Client: Which surface does the binder cover? The target is a DUF3892 domain-containing protein from an unclassified Schubertvirus, possibly a single domain of it.

Target sequence: MAIKLTITVGDETKVHAAGCADLRKARTRAEAYNGYITISFPEGTDERAIWIDHNEDFLREAFDMGEEHPENAAWPLTFLPCSHEAGVVKNPDRTWTEADQNA

Starting 81-residue minibinder: MISIEEILKIANKGYGFLLEATYADGSKNPFFDPAKYGLTKEELKELIKQVKERRRKTKNKVTIHALSYVLRSLRRELAKQ

Predicted starting complex, target first:
Amino acid sequence: MAIKLTITVGDETKVHAAGCADLRKARTRAEAYNGYITISFPEGTDERAIWIDHNEDFLREAFDMGEEHPENAAWPLTFLPCSHEAGVVKNPDRTWTEADQNA
Amino acid sequence: MISIEEILKIANKGYGFLLEATYADGSKNPFFDPAKYGLTKEELKELIKQVKERRRKTKNKVTIHALSYVLRSLRRELAKQ
């Protein structure tokens, strides 16, 4: 079963399960400048894979420019409990290596 | 080839709050499907370059993220060819 998420952009970038109660409250209180995208991932997808999916162009560009720590160019994601209930596997790894660049 | 300005309009509609806090445009439409435009490999590479350049110039956080998801879709389409 695919994992359906909504990623919201505001003061923080947050990962919700699509349709979760907190997301409905946030949308009711949403400011004109907040944005979101609803996107599906394969079953078993972890936090790192989603972080990469969100940030891949930033990571690759930083690596190509010779940055010692390309992950510093990435936008951080806050995974809310509802995202884990939807099936996102926890993984705190936020590194981008030469192996990742060459994949 | 679809223009960068048209892509920006699509990206803005895909983020329901980008301009007007509107859910309807973001919740029911495919965000961006480059397969619909019949783009060649060369056109996809050029379009990726243009979208990256526009993202670099943009200060709006929501627009930056929308264009990043456009790039995701373009790269997936390029990889199919």
């Amino acid at each position: 079963m695919a994992i359906k998420l909504t990623i919201t952009v505001g003061d923080e970038t947050k990962v919700h399960a699509a349709g979760c109660a907190d997301l409905r409250k946030a949308r009711t209180r949403a400011e004109a400048y907040n944005g979101y995208i609803t996107i599906s991932f394969p079953e078993g997808t972890d936090e790192r894979a989603i972080w990469i999916d969100h940030n891949e162009d930033f990571l690759r560009e930083a690596f190509d420019m010779g940055e010692e720590h390309p992950e510093n160019a990435a936008w951080p994601l806050t995974f809310l409990p509802c995202s884990h209930e939807a099936g996102v596997v926890k993984n705190p790894d936020r590194t981008w290596t030469e192996a990742d660049q060459n994949a | 080839m679809i223009s960068i300005e048209e892509i920006l309009k699509i990206a803005n509609k895909g983020y329901g709050f980008l301009l007007e806090a509107t859910y309807a445009d973001g919740s029911k439409n495919p965000f961006f499907d480059p397969a619909k435009y019949g783009l060649t490999k060369e056109e996809l590479k050029e379009l990726i370059k243009q979208v990256k350049e526009r993202r670099r110039k943009t200060k709006n956080k929501v627009t930056i993220h929308a264009l990043s998801y456009v790039l995701r879709s373009l790269r997936r389409e390029l990889a199919k060819q």

Consultant: It covers the target strand running from Asn34 to Ile37, a neighbouring patch formed by Val9 and Trp75, and a helix presenting His54, Phe58 and the acidic Asp53, Glu56 and Asp57. All structures and binding effects here are computed, not measured. Each candidate is compared with the template, the best design so far.

Client: How does L71M+R72Q affect the thermodynamic favourability of binding?

Consultant: It is predicted to go down. In the binder's third helix, Leu71 rests against target Asp57 and Arg72 forms a salt bridge with target Asp53. The candidate has no reliable pose. Neutral glutamine cannot replace that charge pairing, though either substitution could be responsible.

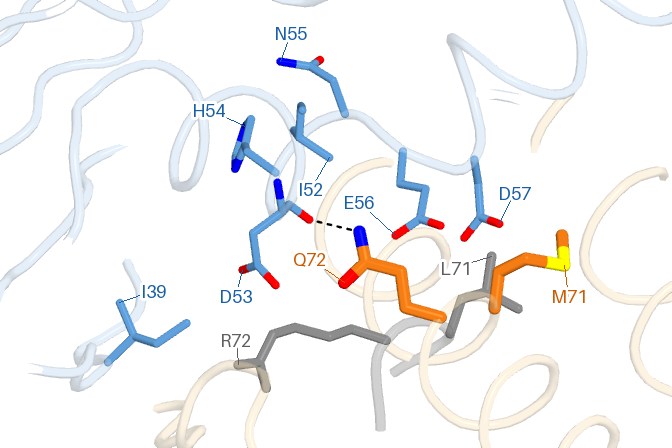
L71M+R72Q near target Asp53 and Asp57, with old side chains gray, new ones orange and target residues blue. Throughout, dashed lines are the polar contacts of just the one model drawn; only those that persist from model to model count as bonds in the text.

Client: Does S27L+L71D render the binder less effective?

Consultant: Yes, far less effective in the prediction, with no dependable placement. Ser27, in the binder's second strand, has no steady target contact. Aspartate at 71 would put a negative charge beside target Asp57, so repulsion is plausible, although its effect is not isolated.

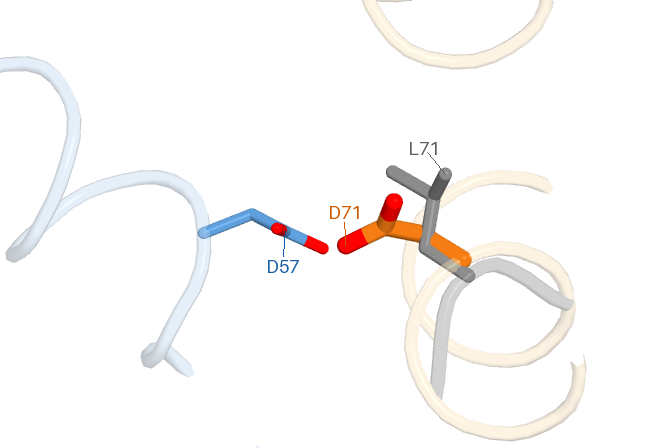
L71D beside target Asp57, with the candidate laid onto the template's pose.

Client: Quick question: does Y15F+L19V make it bind better?

Consultant: No, predicted binding stays about the same. In a binder loop, Phe15 keeps tyrosine's packing on target Gly35, Tyr36 and Ile37 and adds Val9, suggesting the hydroxyl is dispensable. In the first strand, where Leu19 has no steady contact, Val19 makes a backbone hydrogen bond with target Thr38. The extra contacts bring no clear gain, so the template stays.

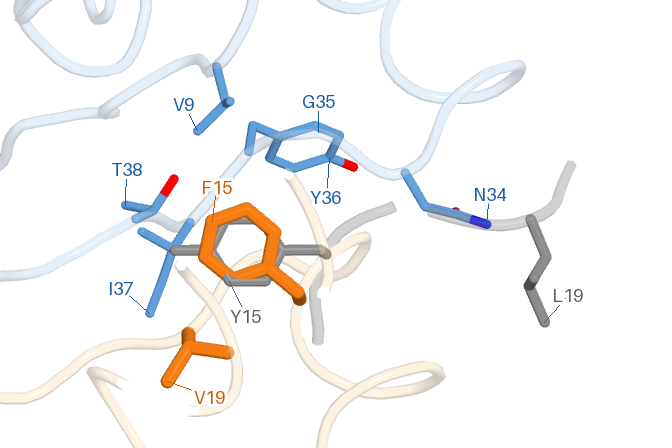
Y15F+L19V with target Val9 and the stretch from Asn34 to Thr38.

Client: Suppose R56L+Y69H were introduced. What would happen?

Consultant: Binding is expected to weaken, and the pose becomes uncertain. Arg56, in the binder's second helix, pairs with target Glu61. Tyr69, in the third, packs on target Ile37 and His54 and hydrogen-bonds to the latter. Leucine removes the charge and histidine offers a smaller, more polar ring; either might matter.

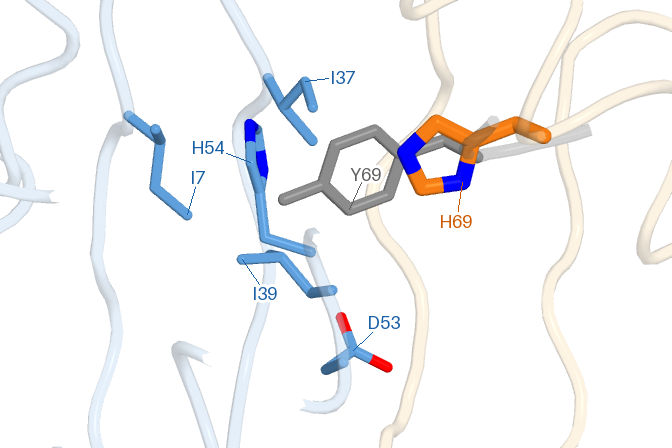
Y69H near target Ile37, Ile39 and His54.

Client: What does R55G do to the favourability of binding?

Consultant: The computed favourability falls. Binder Arg55 lies against target Phe58 from the second helix, and the glycine candidate finds no trustworthy pose. Glycine has no side chain to cover that ring and tends to destabilize helices.

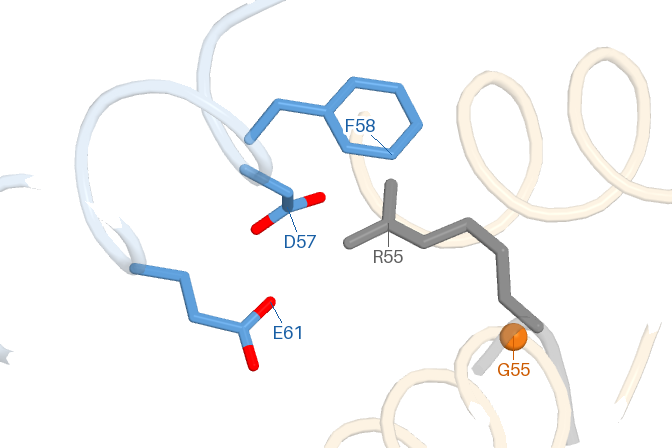
R55G near target Asp57, Phe58 and Glu61, with the candidate laid onto the template's pose.

Client: Does R55K leave the binder less effective?

Consultant: Yes, it is predicted to be less effective, again without a settled pose. Lysine keeps the charge, so in this template arginine's longer reach or flat tip may help it sit against target Phe58.

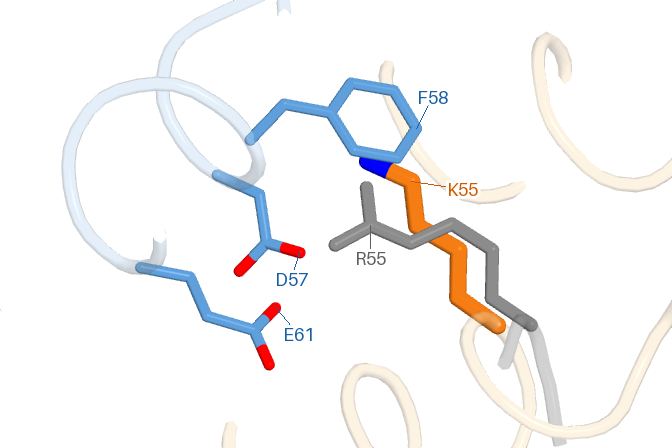
R55K near target Asp57, Phe58 and Glu61.

Client: Does F31Y+R72Q improve binding?

Consultant: No, it is modelled to bind worse, and its position is unresolved. Tyrosine adds a polar hydroxyl where the binder's second-strand Phe31 meets hydrophobic target Ile37, while Gln72 gives up the charge facing target Asp53. Both candidates with R72Q fare worse, which casts suspicion on it without isolating it.

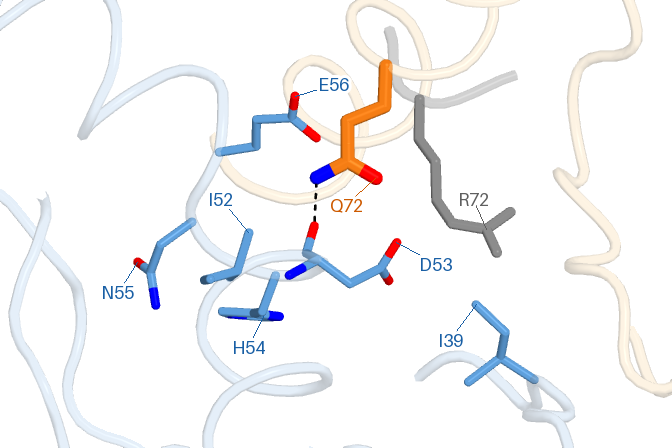
R72Q near target Ile52, Asp53 and Glu56.

Client: What would happen with Y69I+R75K?

Consultant: Predicted binding would weaken, with no clear docking. Isoleucine cannot make binder Tyr69's hydrogen bond to target His54. Arg75, also in the third helix, bridges to target Glu56 and Asp57, and lysine may span them less easily. The two effects cannot be separated.

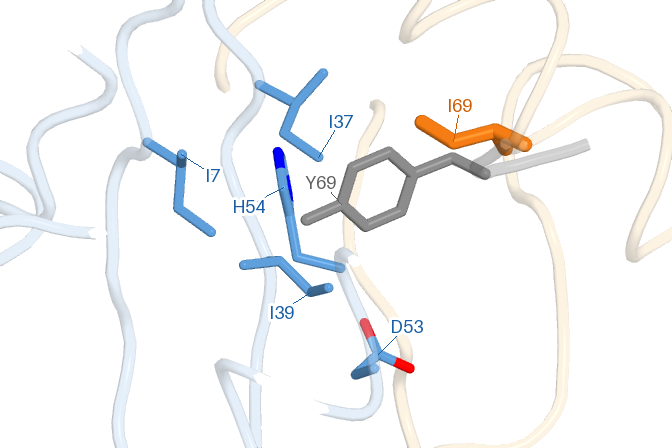
Y69I near target Ile37, Ile39 and His54.

Client: How does R75L change the favourability of binding?

Consultant: It drops in the prediction, and no firm pose emerges. Leucine cannot form binder Arg75's salt bridges with target Glu56 and Asp57. As a lone substitution, this is more direct evidence that the acidic patch favors a positive partner.

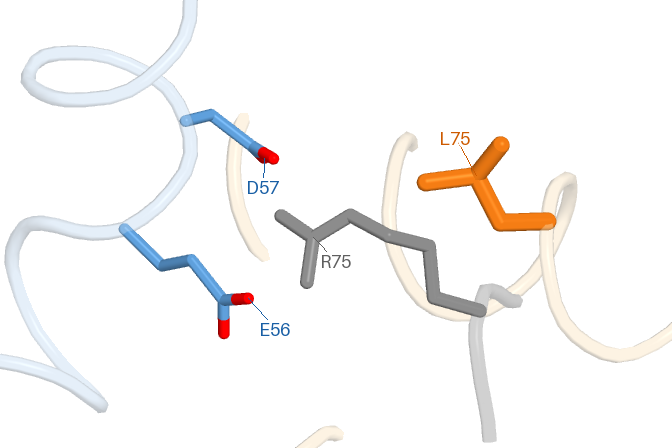
R75L beside target Glu56 and Asp57.

Client: Is the binder less effective with S27M?

Consultant: Yes, the prediction is weaker binding and an uncertain pose. Binder Ser27 has no lasting target contact, so the contacts do not explain this. Both hydrophobic replacements there occur in poorer candidates, perhaps because they disturb the binder's own strand.

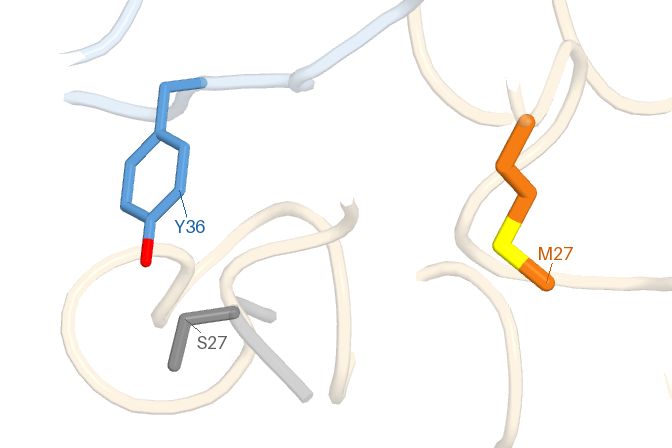
S27M near target Tyr36, with the candidate laid onto the template's pose.

Client: Does N29I+P30K make it bind better?

Consultant: Yes, predicted binding goes up greatly, and this becomes the template. Neither second-strand position holds a target contact before or after, but the pose shifts. In the binder's first strand, Leu19 now packs on target Ile39, while Glu20 and Thr22 form backbone hydrogen bonds with target Thr38 and Tyr36. The binder gives up its Tyr15, Arg56 and Lys61 contacts with target Gly35, Glu61 and Gly10, respectively.

Isoleucine suits strands, whereas proline lacks the backbone NH used in sheet pairing. Together the substitutions may steady the binder's sheet so that its edge pairs with the target's strand.

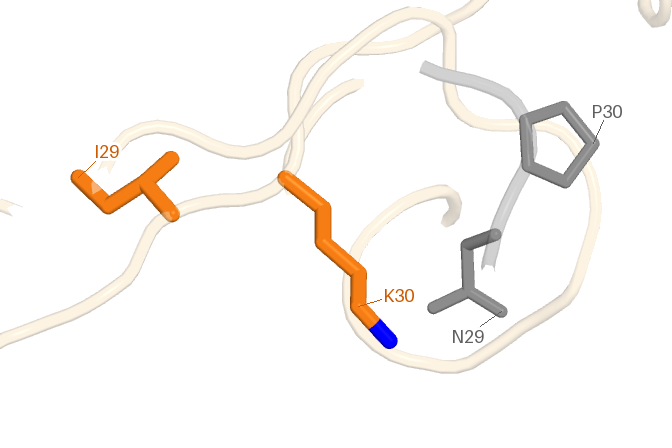
N29I+P30K, with the old binder laid onto the new pose and no target residue close enough to draw.

Client: Suppose V62Y were introduced?

Consultant: Binding is expected to weaken sharply, with no credible pose. Val62, in the binder's third helix, fits against target Val9 and Gly35. A tyrosine ring is probably too large for such a close approach to the target's backbone.

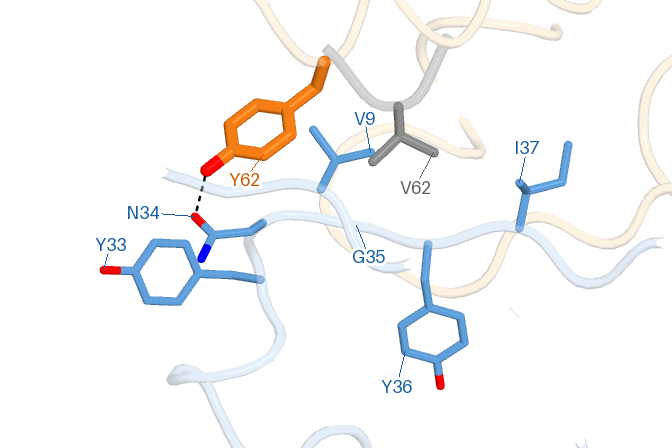
V62Y near target Val9, Gly35 and Tyr36.

Client: How is favourability affected by K13S+K30P?

Consultant: The predicted favourability falls steeply, and the placement becomes unreliable. Neither Lys13, in the binder's first helix, nor Lys30 has a steady target contact. Restoring proline may disrupt the sheet, but serine is also a poorer helix former than lysine and could contribute.

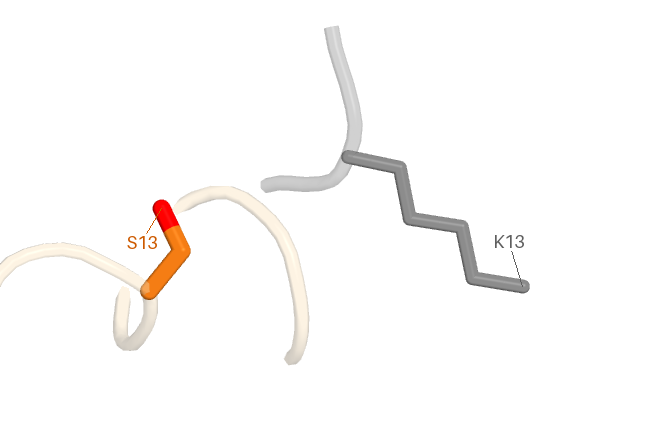
K13S, with the candidate laid onto the template's pose and no target residue close enough to draw.

Client: Does H65I render the binder less effective?

Consultant: No, it is predicted to be more effective, and it is carried forward. Binder His65, in the third helix, packs on target Val9, His54 and Trp75 and hydrogen-bonds to His54. Isoleucine loses that bond but keeps the packing and adds target Ile37, while binder Ile64 gains contact with Trp75. A better fit in this largely nonpolar patch seems to outweigh the lost bond.

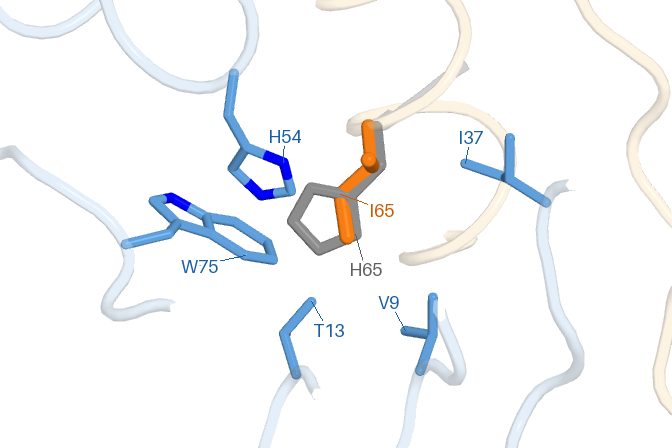
H65I among target Val9, Ile37, His54 and Trp75.

Client: Does K52E+S68Y strengthen binding?

Consultant: No, computed binding is much worse. Lys52, in the binder's second helix, only grazes target Asp57, and glutamate makes no steady contact. Ser68, in the third, brushes target Asp53, His54 and Phe58, and tyrosine gains no real packing. Binder Arg55 loses its packing on target Asp57 and Phe58, and binder Lys61 leaves target Trp75. Added bulk may wedge the helices apart, or the negative charge may be repelled.

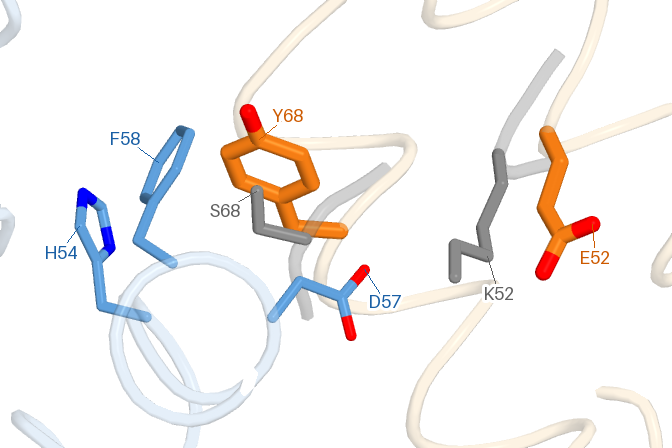
K52E+S68Y near target His54, Asp57 and Phe58.

Client: What would A21V+R72Y do?

Consultant: It would weaken predicted binding. Position 21, in the binder's first strand, skims target Tyr36 and Ile37 either way. Tyr72 packs on target Ile52, Asp53 and Glu56 but forfeits arginine's salt bridges to both acids. Binder Ala24 also loses a backbone bond to target Asn34, and binder Tyr69 leaves target Phe41. New contacts from binder Arg55 and Val62 apparently do not compensate. The pair again points toward arginine at 72, without proving it.

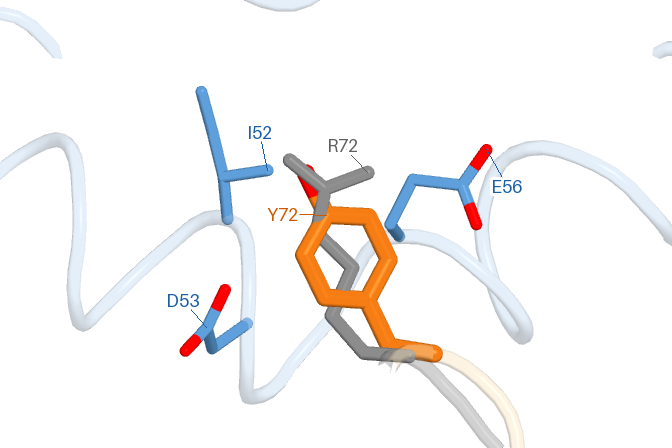
R72Y beside target Ile52, Asp53 and Glu56.

Client: How does R55K+S73Q affect favourability?

Consultant: It is predicted to rise, making this the template. Binder Lys55 keeps arginine's salt bridge with target Asp57 and its packing on Phe58. Position 73, in the third helix, has no steady contact as either residue, but nearby binder Arg75 gains a salt bridge with target Glu56. Glutamine may stabilize that helix better than serine. R55K alone fares worse in the starting design, so either Gln73 or the changed template could explain the difference.

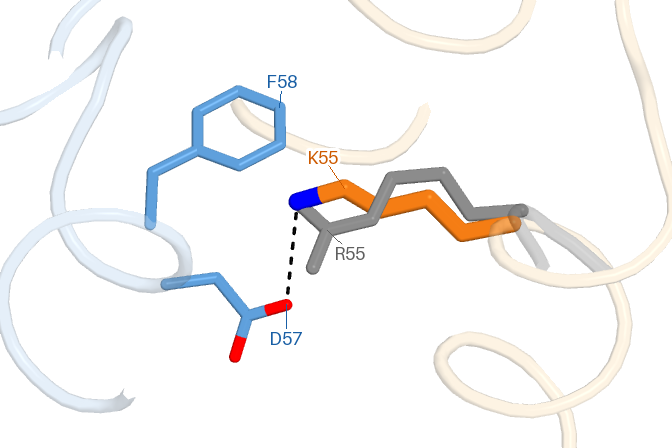
R55K beside target Asp57 and Phe58.

Client: Does I65Q+Y69L make the binder less effective?

Consultant: No, it is modelled as about equally effective, and the template stays. Binder Gln65 gives up packing on target Val9, Ile37 and His54, but keeps Trp75 and hydrogen-bonds to His54. Binder Leu69 loses tyrosine's hydrogen bond to His54 and its reach to target Ile7 and Phe41, yet picks up Ile37. The two positions appear to trade roles, one supplying the polar contact and the other covering Ile37.

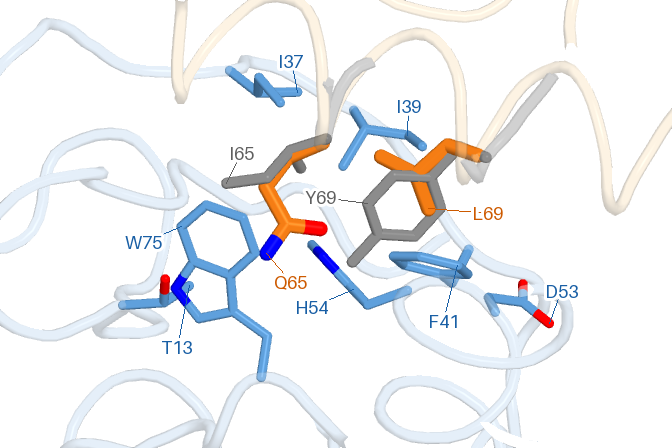
I65Q+Y69L among target Ile37, Ile39, His54 and Trp75.

Client: Does E20K+I64D make it bind better?

Consultant: No, it is predicted to bind far worse, with no convincing pose. Binder Glu20 bonds to target Thr38 through its backbone, which lysine could in principle also do. Aspartate replaces the third helix's Ile64 against target Trp75, putting a charge on a nonpolar contact. That is the likelier cause, though the charge reversal at 20 may contribute.

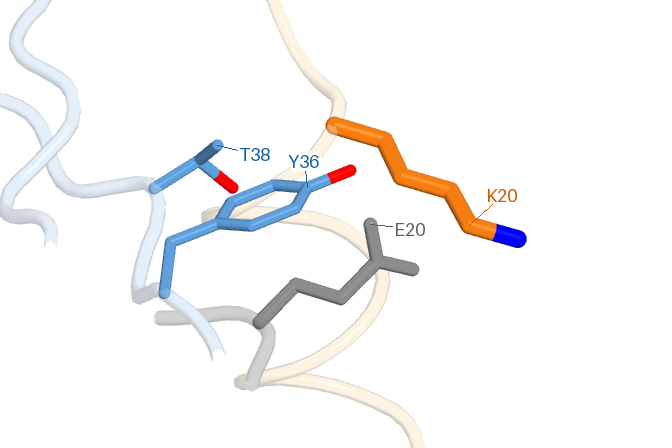
E20K near target Tyr36 and Thr38, with the candidate laid onto the template's pose.

Client: Which design comes out best overall?

Consultant: The one carrying N29I+P30K+R55K+H65I+S73Q. It is predicted to bind far better than the start, with a confidently modelled interface.

Final sequence: MISIEEILKIANKGYGFLLEATYADGSKIKFFDPAKYGLTKEELKELIKQVKERKRKTKNKVTIIALSYVLRQLRRELAKQ

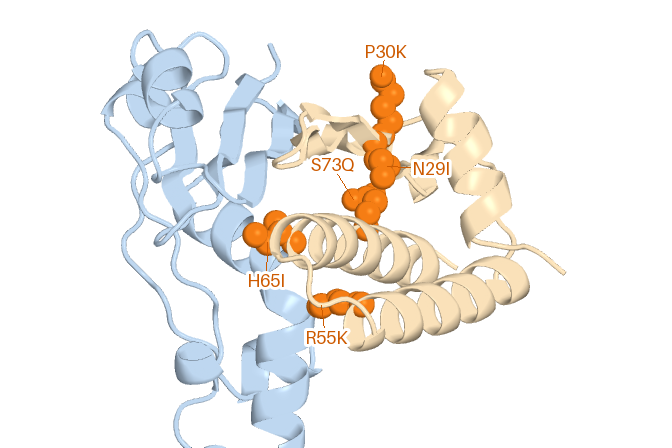
The final complex, with the target pale blue, the binder pale orange and side chains that differ from the start as orange spheres.

Client: So what does this target want from a binder?

Consultant: The predictions favor a strand whose backbone pairs with the target's. Binder Glu20, Thr22 and Ala24 bond to target Thr38, Tyr36 and Asn34, while binder Leu19 covers target Ile37 and Ile39. Binder Ile29 and Lys30 seem to support this arrangement indirectly.

Around target Val9, Ile37 and Trp75, they favor compact hydrophobic side chains: the binder's Val62, Ile64 and Ile65. Binder Tyr69 adds broad packing and a hydrogen bond to target His54, although Gln65 with Leu69 does about as well. For target Asp53, Glu56 and Asp57, they favor positive charge from binder Arg72, Arg75 and Arg76, plus a long basic residue at 55 that also covers target Phe58.

In the binder, the predictions argue against tyrosine at 62, glycine at 55, leucine at 75 and methionine at 27. On the less certain evidence of paired substitutions, they also disfavor proline at 30, bulk at 68, a neutral residue at 72, and acids at 52, 64 or 71.